# Fitting a minibinder to a phage-related protein from Hyphomicrobiales

A methionine sits on a helix of this target, with two leucines farther along in one direction and a cluster of lysine and arginine side chains in the other. Together with a nearby strand and the start of another helix, they form the site considered here. The target is a phage-related protein from Hyphomicrobiales, and the binder is a helical miniprotein of 74 residues.

Target sequence: MPDQPEPSRQVIFVASARRDIQAMPAEVRREFGQALFEAECGGKHPHAKPLKGIEAVEVVTDFDGDTFRAVYTVKLEGFIFVLDAFQKKSTVKRKTAVVDLDRIRKRLAAAKEMHKALLKLRDAG

Starting binder sequence: SEIIETFQKIFKKFKELGNKDYQKAKKLFEKVKAGNTSEKLMKKTFRELKKIKVDDDDIDELLSELEVLLRGLN

Backbone model:
Amino acid sequence: MPDQPEPSRQVIFVASARRDIQAMPAEVRREFGQALFEAECGGKHPHAKPLKGIEAVEVVTDFDGDTFRAVYTVKLEGFIFVLDAFQKKSTVKRKTAVVDLDRIRKRLAAAKEMHKALLKLRDAG
Amino acid sequence: SEIIETFQKIFKKFKELGNKDYQKAKKLFEKVKAGNTSEKLMKKTFRELKKIKVDDDDIDELLSELEVLLRGLN
Repeated sequence: MPDQPEPSRQVIFVASARRDIQAMPAEVRREFGQALFEAECGGKHPHAKPLKGIEAVEVVTDFDGDTFRAVYTVKLEGFIFVLDAFQKKSTVKRKTAVVDLDRIRKRLAAAKEMHKALLKLRDAG
Repeated sequence: SEIIETFQKIFKKFKELGNKDYQKAKKLFEKVKAGNTSEKLMKKTFRELKKIKVDDDDIDELLSELEVLLRGLN
């Protein structure tokens, strides 16, 4: 019994994040699905890296010449909030893959409010 | 309440976009606002809103928030 993984955290997709991942190639979806499953179990995906200045992690996967990113929280107790997932074509305007920090910050603020509501319900029960 | 406020924000966004597909959900919501609120009615209103296909990040975000708030009623 004690040798089982900790109880799963609950994954919550914010705004369009689920739909955006579902539109990606199957191999990319599998990679992000594996990262989210590991986070649900309290683990860390080998390619998950913290975002500087934001309480979230990013997984980056290249597939067929394109770069795909998924961003999710790991510090909101009991939950993994998937904030964003997107693609940047490497052949268009060769610029650094830049995370849309404004959108992620807005969605993180929403995730924190959702988390407060969930904790309040837990504390009332 | 947070649930009612979140519904109101969603309806405001649909109006701002000129999207009129929300009317069935709005009629259900008016019953919720009238103070005879039930978990069933609030969840039914939410389900009607989710049926509307709209590509708007603000509406998608508010629907995510509303889903969490309604899940807490379970």

Nothing here is measured: the structures are computed, and the effect of each substitution is inferred from how a predictive model rates the interface.

The starting binder meets the target with its fourth helix. Its acidic residues D57, D58, D60 and E61 form salt bridges with the target's R19, K106 and R107, and its S64 hydrogen-bonds to the backbone of target A15. Farther along, binder E65 and V68 rest against that methionine, M114. Each mutant is compared with the baseline, meaning the best design up to that point.

## The acids facing target K106 and R107

What happens when D57->F puts an aromatic ring in place of the binder aspartate that pairs with target R107? The modelled interaction gets weaker. The mutant has no reliable placement on the target, so its contacts are unknown, but a likely cause is that phenylalanine cannot form the salt bridge.

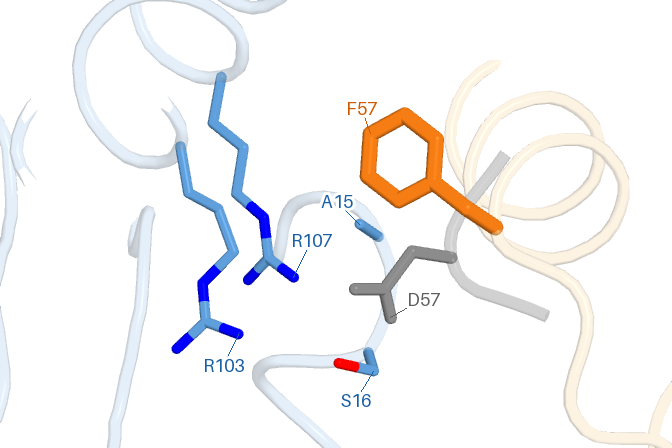
Binder substitution D57->F, with the old side chain in gray, the new one in orange, and target A15, S16, R103 and R107 in blue. Each close-up shows one of several predicted models, with close polar atoms joined by dashes; only those that persist from model to model count as bonds in the text.

Next door, binder D58 forms a salt bridge with target K106, so how does D58->W fare? It is predicted to be harmful, and the binder's position becomes uncertain. Tryptophan removes a charge and adds a great deal of bulk, either of which could be responsible.

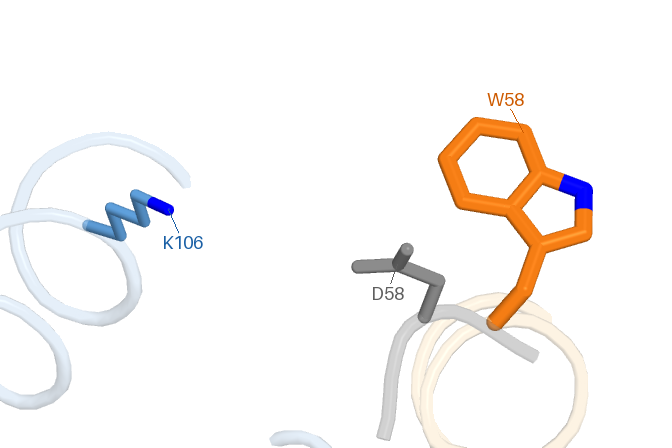
Binder substitution D58->W beside target K106.

What about D58->E, which keeps the charge facing target K106 and lengthens the side chain by one carbon? This also weakens the modelled interaction, again with no dependable pose. Together with the tryptophan mutant, it suggests that charge alone is not enough here and that aspartate's short reach matters. The starting design remains the baseline.

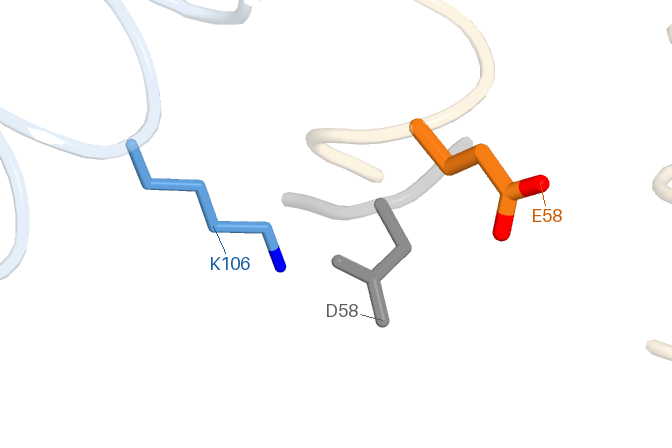
Binder substitution D58->E beside target K106.

## The surface around target M114

Binder E65 lies against target M114. What does E65->M do there? The modelled interaction gets much stronger, and this mutant becomes the baseline. The new methionine touches both E113 and M114 of the target, while binder D57 gains a salt bridge to K106. A flexible, nonpolar side chain probably suits M114 better than a carboxylate does, and it also takes a negative charge away from the neighborhood of E113.

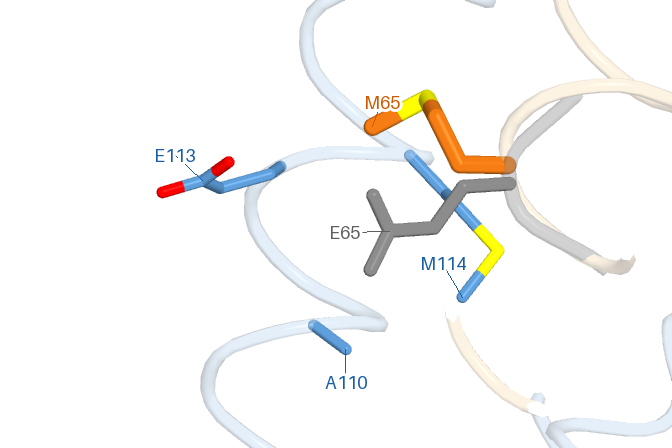
Binder substitution E65->M with target A110, E113 and M114.

## The binder's third helix

Binder E39 has no consistent contact with the target, so does E39->A make a difference? It is predicted to be helpful, and A39 joins M65 in the baseline. The alanine has no lasting contact either, although binder R71 picks up a hydrogen bond to target Q10. The contacts do not explain how a change at position 39 brings this about.

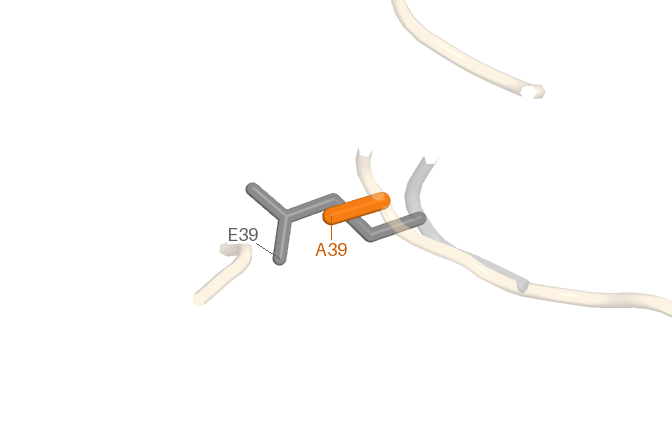
Binder substitution E39->A, with no target residue near enough to be drawn.

## The middle of the interface and the basic patch

In this baseline, binder E61 leans on target K106 and forms a salt bridge with it. How does the interface respond to E61->W? The modelled interaction gets far weaker. The tryptophan reaches target I12, V14, F81, A110 and M114, but the binder shifts. Its D55 and D57 now pair with target R19 and D57 touches S16, while the bridges from D57 to K106 and R107 and from D58 to K106 are lost. The large ring seems to find its nonpolar contacts at the cost of pulling the helix out of register.

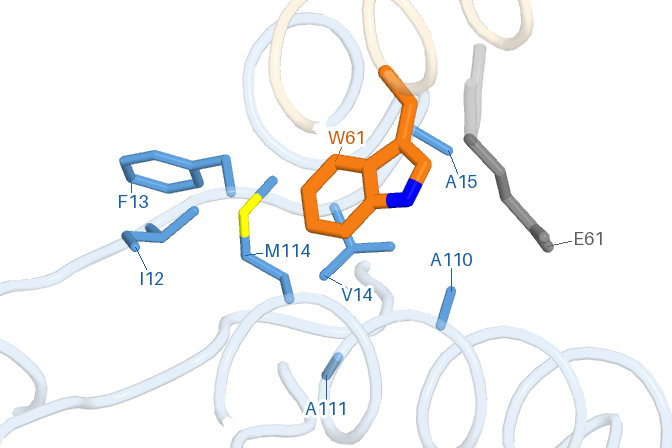
Binder substitution E61->W among target residues including I12, V14, A110 and M114.

Binder D57 pairs with both K106 and R107 of the target in the baseline. What if D57->A trims it to a methyl group? The prediction is a large loss of binding, with no settled pose. Alanine is too small to crowd anything, so the missing carboxylate is the likely cause.

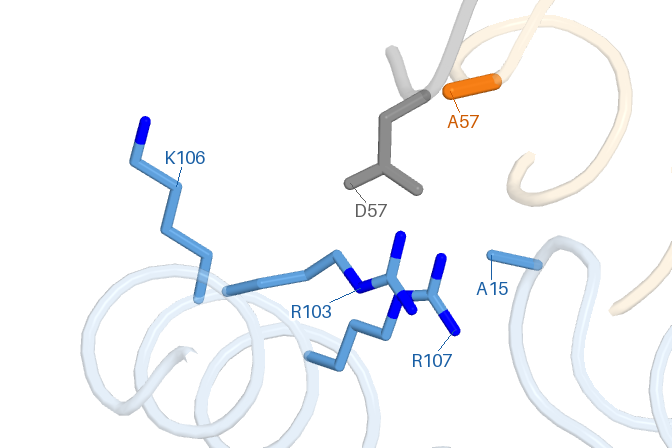
Binder substitution D57->A with target A15, R103, K106 and R107.

And D57->Q, which offers those same two target residues a polar but neutral amide? It too is predicted to be very harmful. The glutamine rests against target R103, and both salt bridges are gone. Polarity alone apparently cannot stand in for a negative charge in this basic patch.

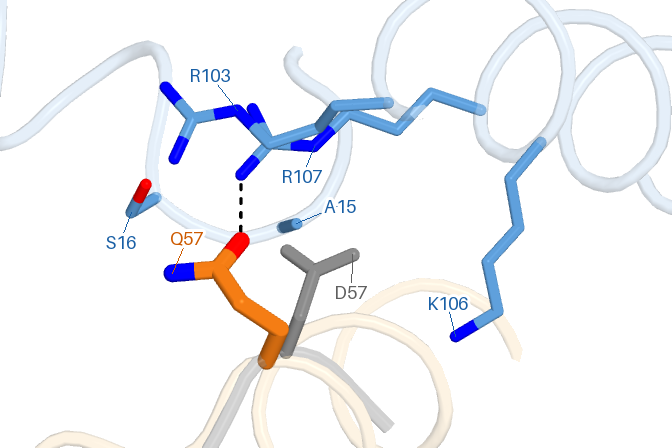
Binder substitution D57->Q with target A15, S16, R103, K106 and R107.

## The edge near target L118 and L121

Near the binder's C-terminus, G72 only grazes target L121. What comes of giving it a ring with G72->F? The modelled interaction gets much weaker. The phenylalanine does contact target L118, a reasonable pairing of nonpolar groups, so the contacts alone do not account for the loss. There may be too little room for a ring at this end of the helix.

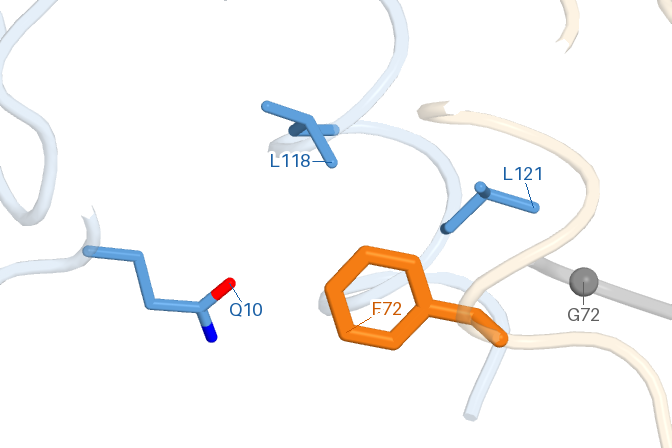
Binder substitution G72->F with target Q10, L118 and L121.

Its neighbor R71 hydrogen-bonds to target Q10. How does R71->M compare? The substitution is predicted to be harmless but brings no clear gain, so the baseline keeps arginine. Methionine makes only glancing contact with target Q10, I12, L118 and L121. Either the hydrogen bond contributes little, or these light contacts roughly make up for it.

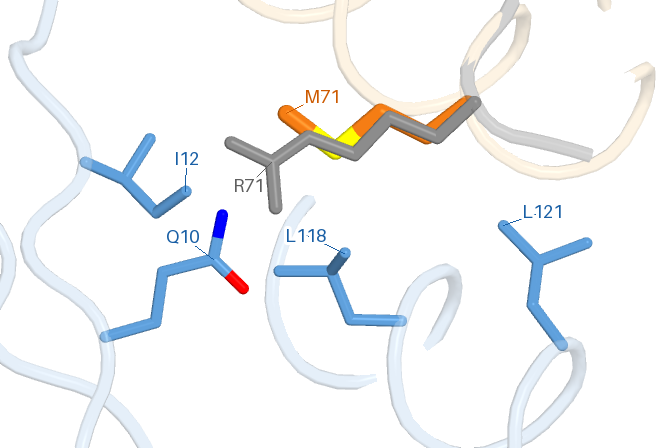
Binder substitution R71->M with target Q10, I12, L118 and L121.

## The salt bridges to target K106, R107 and R19

What does E61->F do, replacing the binder glutamate that pairs with target K106 with a ring smaller than tryptophan's? Predicted binding falls sharply, and the binder cannot be placed with confidence. Both aromatic residues fare badly here, which hints that their bulk or flat shape fits the space poorly.

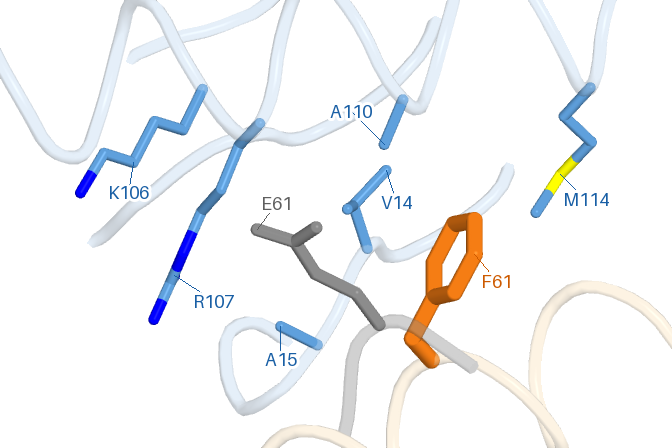
Binder substitution E61->F with target V14, A15, K106, R107, A110 and M114.

Aromatic rings can stack against positively charged side chains. How does D57->W fare in place of the binder's salt bridges to target K106 and R107? The modelled interaction is far weaker, and no trustworthy pose emerges. As with phenylalanine at this position, whatever the ring offers does not seem to replace the aspartate's charge.

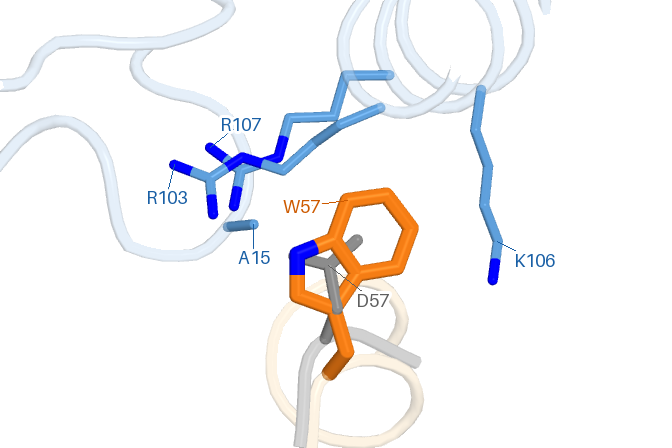
Binder substitution D57->W with target A15, R103, K106 and R107.

What if binder E61, which both touches and pairs with target K106, keeps its charge but loses a carbon through E61->D? This is predicted to be very harmful, and it leaves the arrangement of the complex in doubt. An acid as such is evidently not sufficient. Aspartate has less nonpolar surface to offer and is less favorable in a helix, and either could matter.

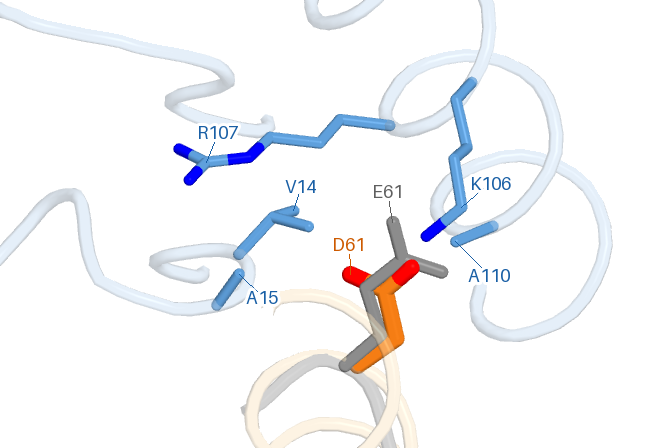
Binder substitution E61->D, laid onto the earlier design's pose, with target V14, A15, K106, R107 and A110.

D57->R reverses the charge of the binder residue that bridges to target K106 and R107. What follows? The modelled interaction weakens greatly, with no reliable structure to inspect. Repulsion from the target's basic patch plausibly adds to the loss of the salt bridges.

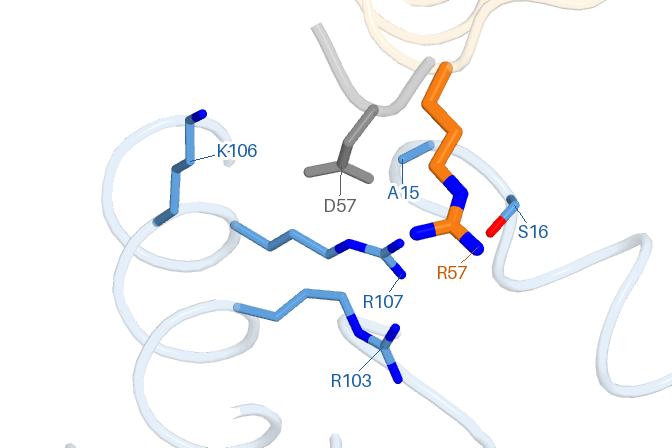
Binder substitution D57->R with target A15, S16, R103, K106 and R107.

Binder D60 sits against target A15 and forms a salt bridge with R19. What is the effect of making it nonpolar with D60->I? The computed effect is strongly harmful, and the binder's placement is unresolved. The lost pairing with R19 is the simplest explanation, though a single mutant cannot separate charge from shape.

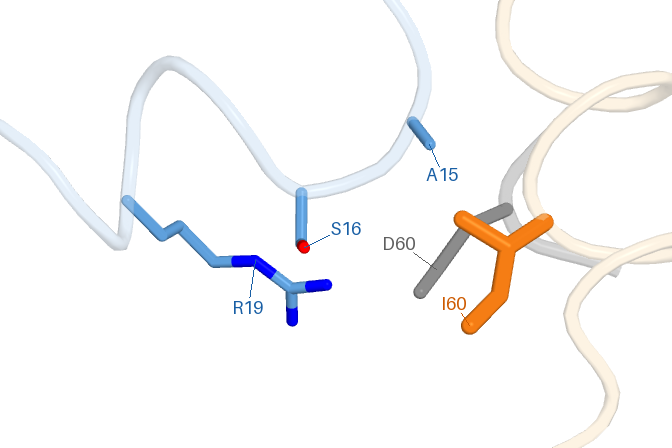
Binder substitution D60->I with target A15, S16 and R19.

## Along the target helix from K106 to M114

Binder M65 contacts both the acidic E113 and the nonpolar M114 of the target. How does M65->K, which puts a positive charge there, turn out? The modelled interaction gets much weaker. This happens even though lysine forms a salt bridge with E113 and still touches M114. Since methionine outranks both glutamate and lysine, the position probably favors an uncharged side chain, and the new bridge may not repay the cost of partly shielding a charge from water.

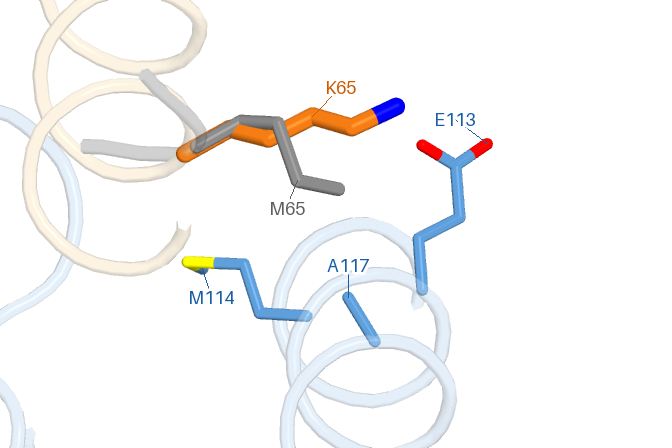
Binder substitution M65->K with target E113, M114 and A117.

What happens when E61->I exchanges the binder glutamate paired with target K106 for a branched, nonpolar side chain? The modelled interaction gets stronger, and I61 enters the baseline. Isoleucine nestles against target K106 and R107, while binder D57 gains contact with R103 and gives up its bridge to K106. Lysine and arginine carry their charges on long hydrocarbon stems, and a medium-sized aliphatic residue may fit against these where aspartate offers too little surface and the rings take too much room.

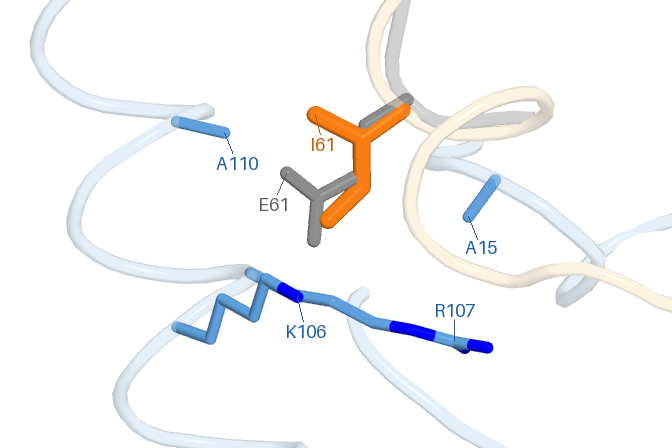
Binder substitution E61->I with target A15, K106, R107 and A110.

## The whole interface

The best design of the series carries E39->A/E61->I/E65->M. Its modelled interaction is much stronger than that of the starting design, and its interface is predicted with confidence.

Final binder sequence: SEIIETFQKIFKKFKELGNKDYQKAKKLFEKVKAGNTSAKLMKKTFRELKKIKVDDDDIDILLSMLEVLLRGLN

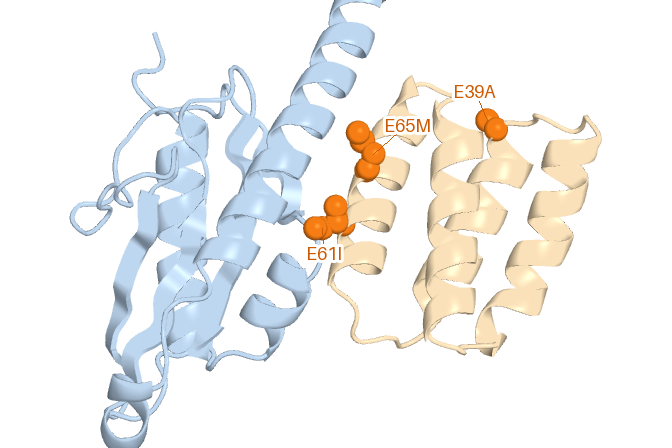
The final complex, with the target in pale blue, the binder in pale orange, and the side chains that differ from the start as orange spheres.

The predictions favor a binder helix that is acidic at one end and more nonpolar toward the other. The acidic end uses aspartates at binder positions 57, 58 and 60, paired with target R107, K106 and R19 respectively. The evidence is broadest at 57, where small, polar, aromatic and basic replacements all weaken predicted binding. At 58, even glutamate ranks lower.

In the middle, the preference is for nonpolar side chains of moderate size: isoleucine at binder position 61 against target K106 and R107, and methionine at 65 against E113 and M114. Binder S64, which hydrogen-bonds to the backbone of target A15, and binder V68, which contacts M114 and L118, also belong to this face, although neither is varied here. Position 71 accepts arginine or methionine about equally. Away from the interface, alanine is favored over glutamate at 39 for reasons that remain unclear.

The predictions argue against removing any of the three aspartates, placing aromatic rings at binder positions 61 or 72, shortening 61 to aspartate, or putting a charge of either sign at 65. They favor a binder that keeps short acids on the target's basic residues and lays aliphatic side chains and methionine along the helix bearing M114.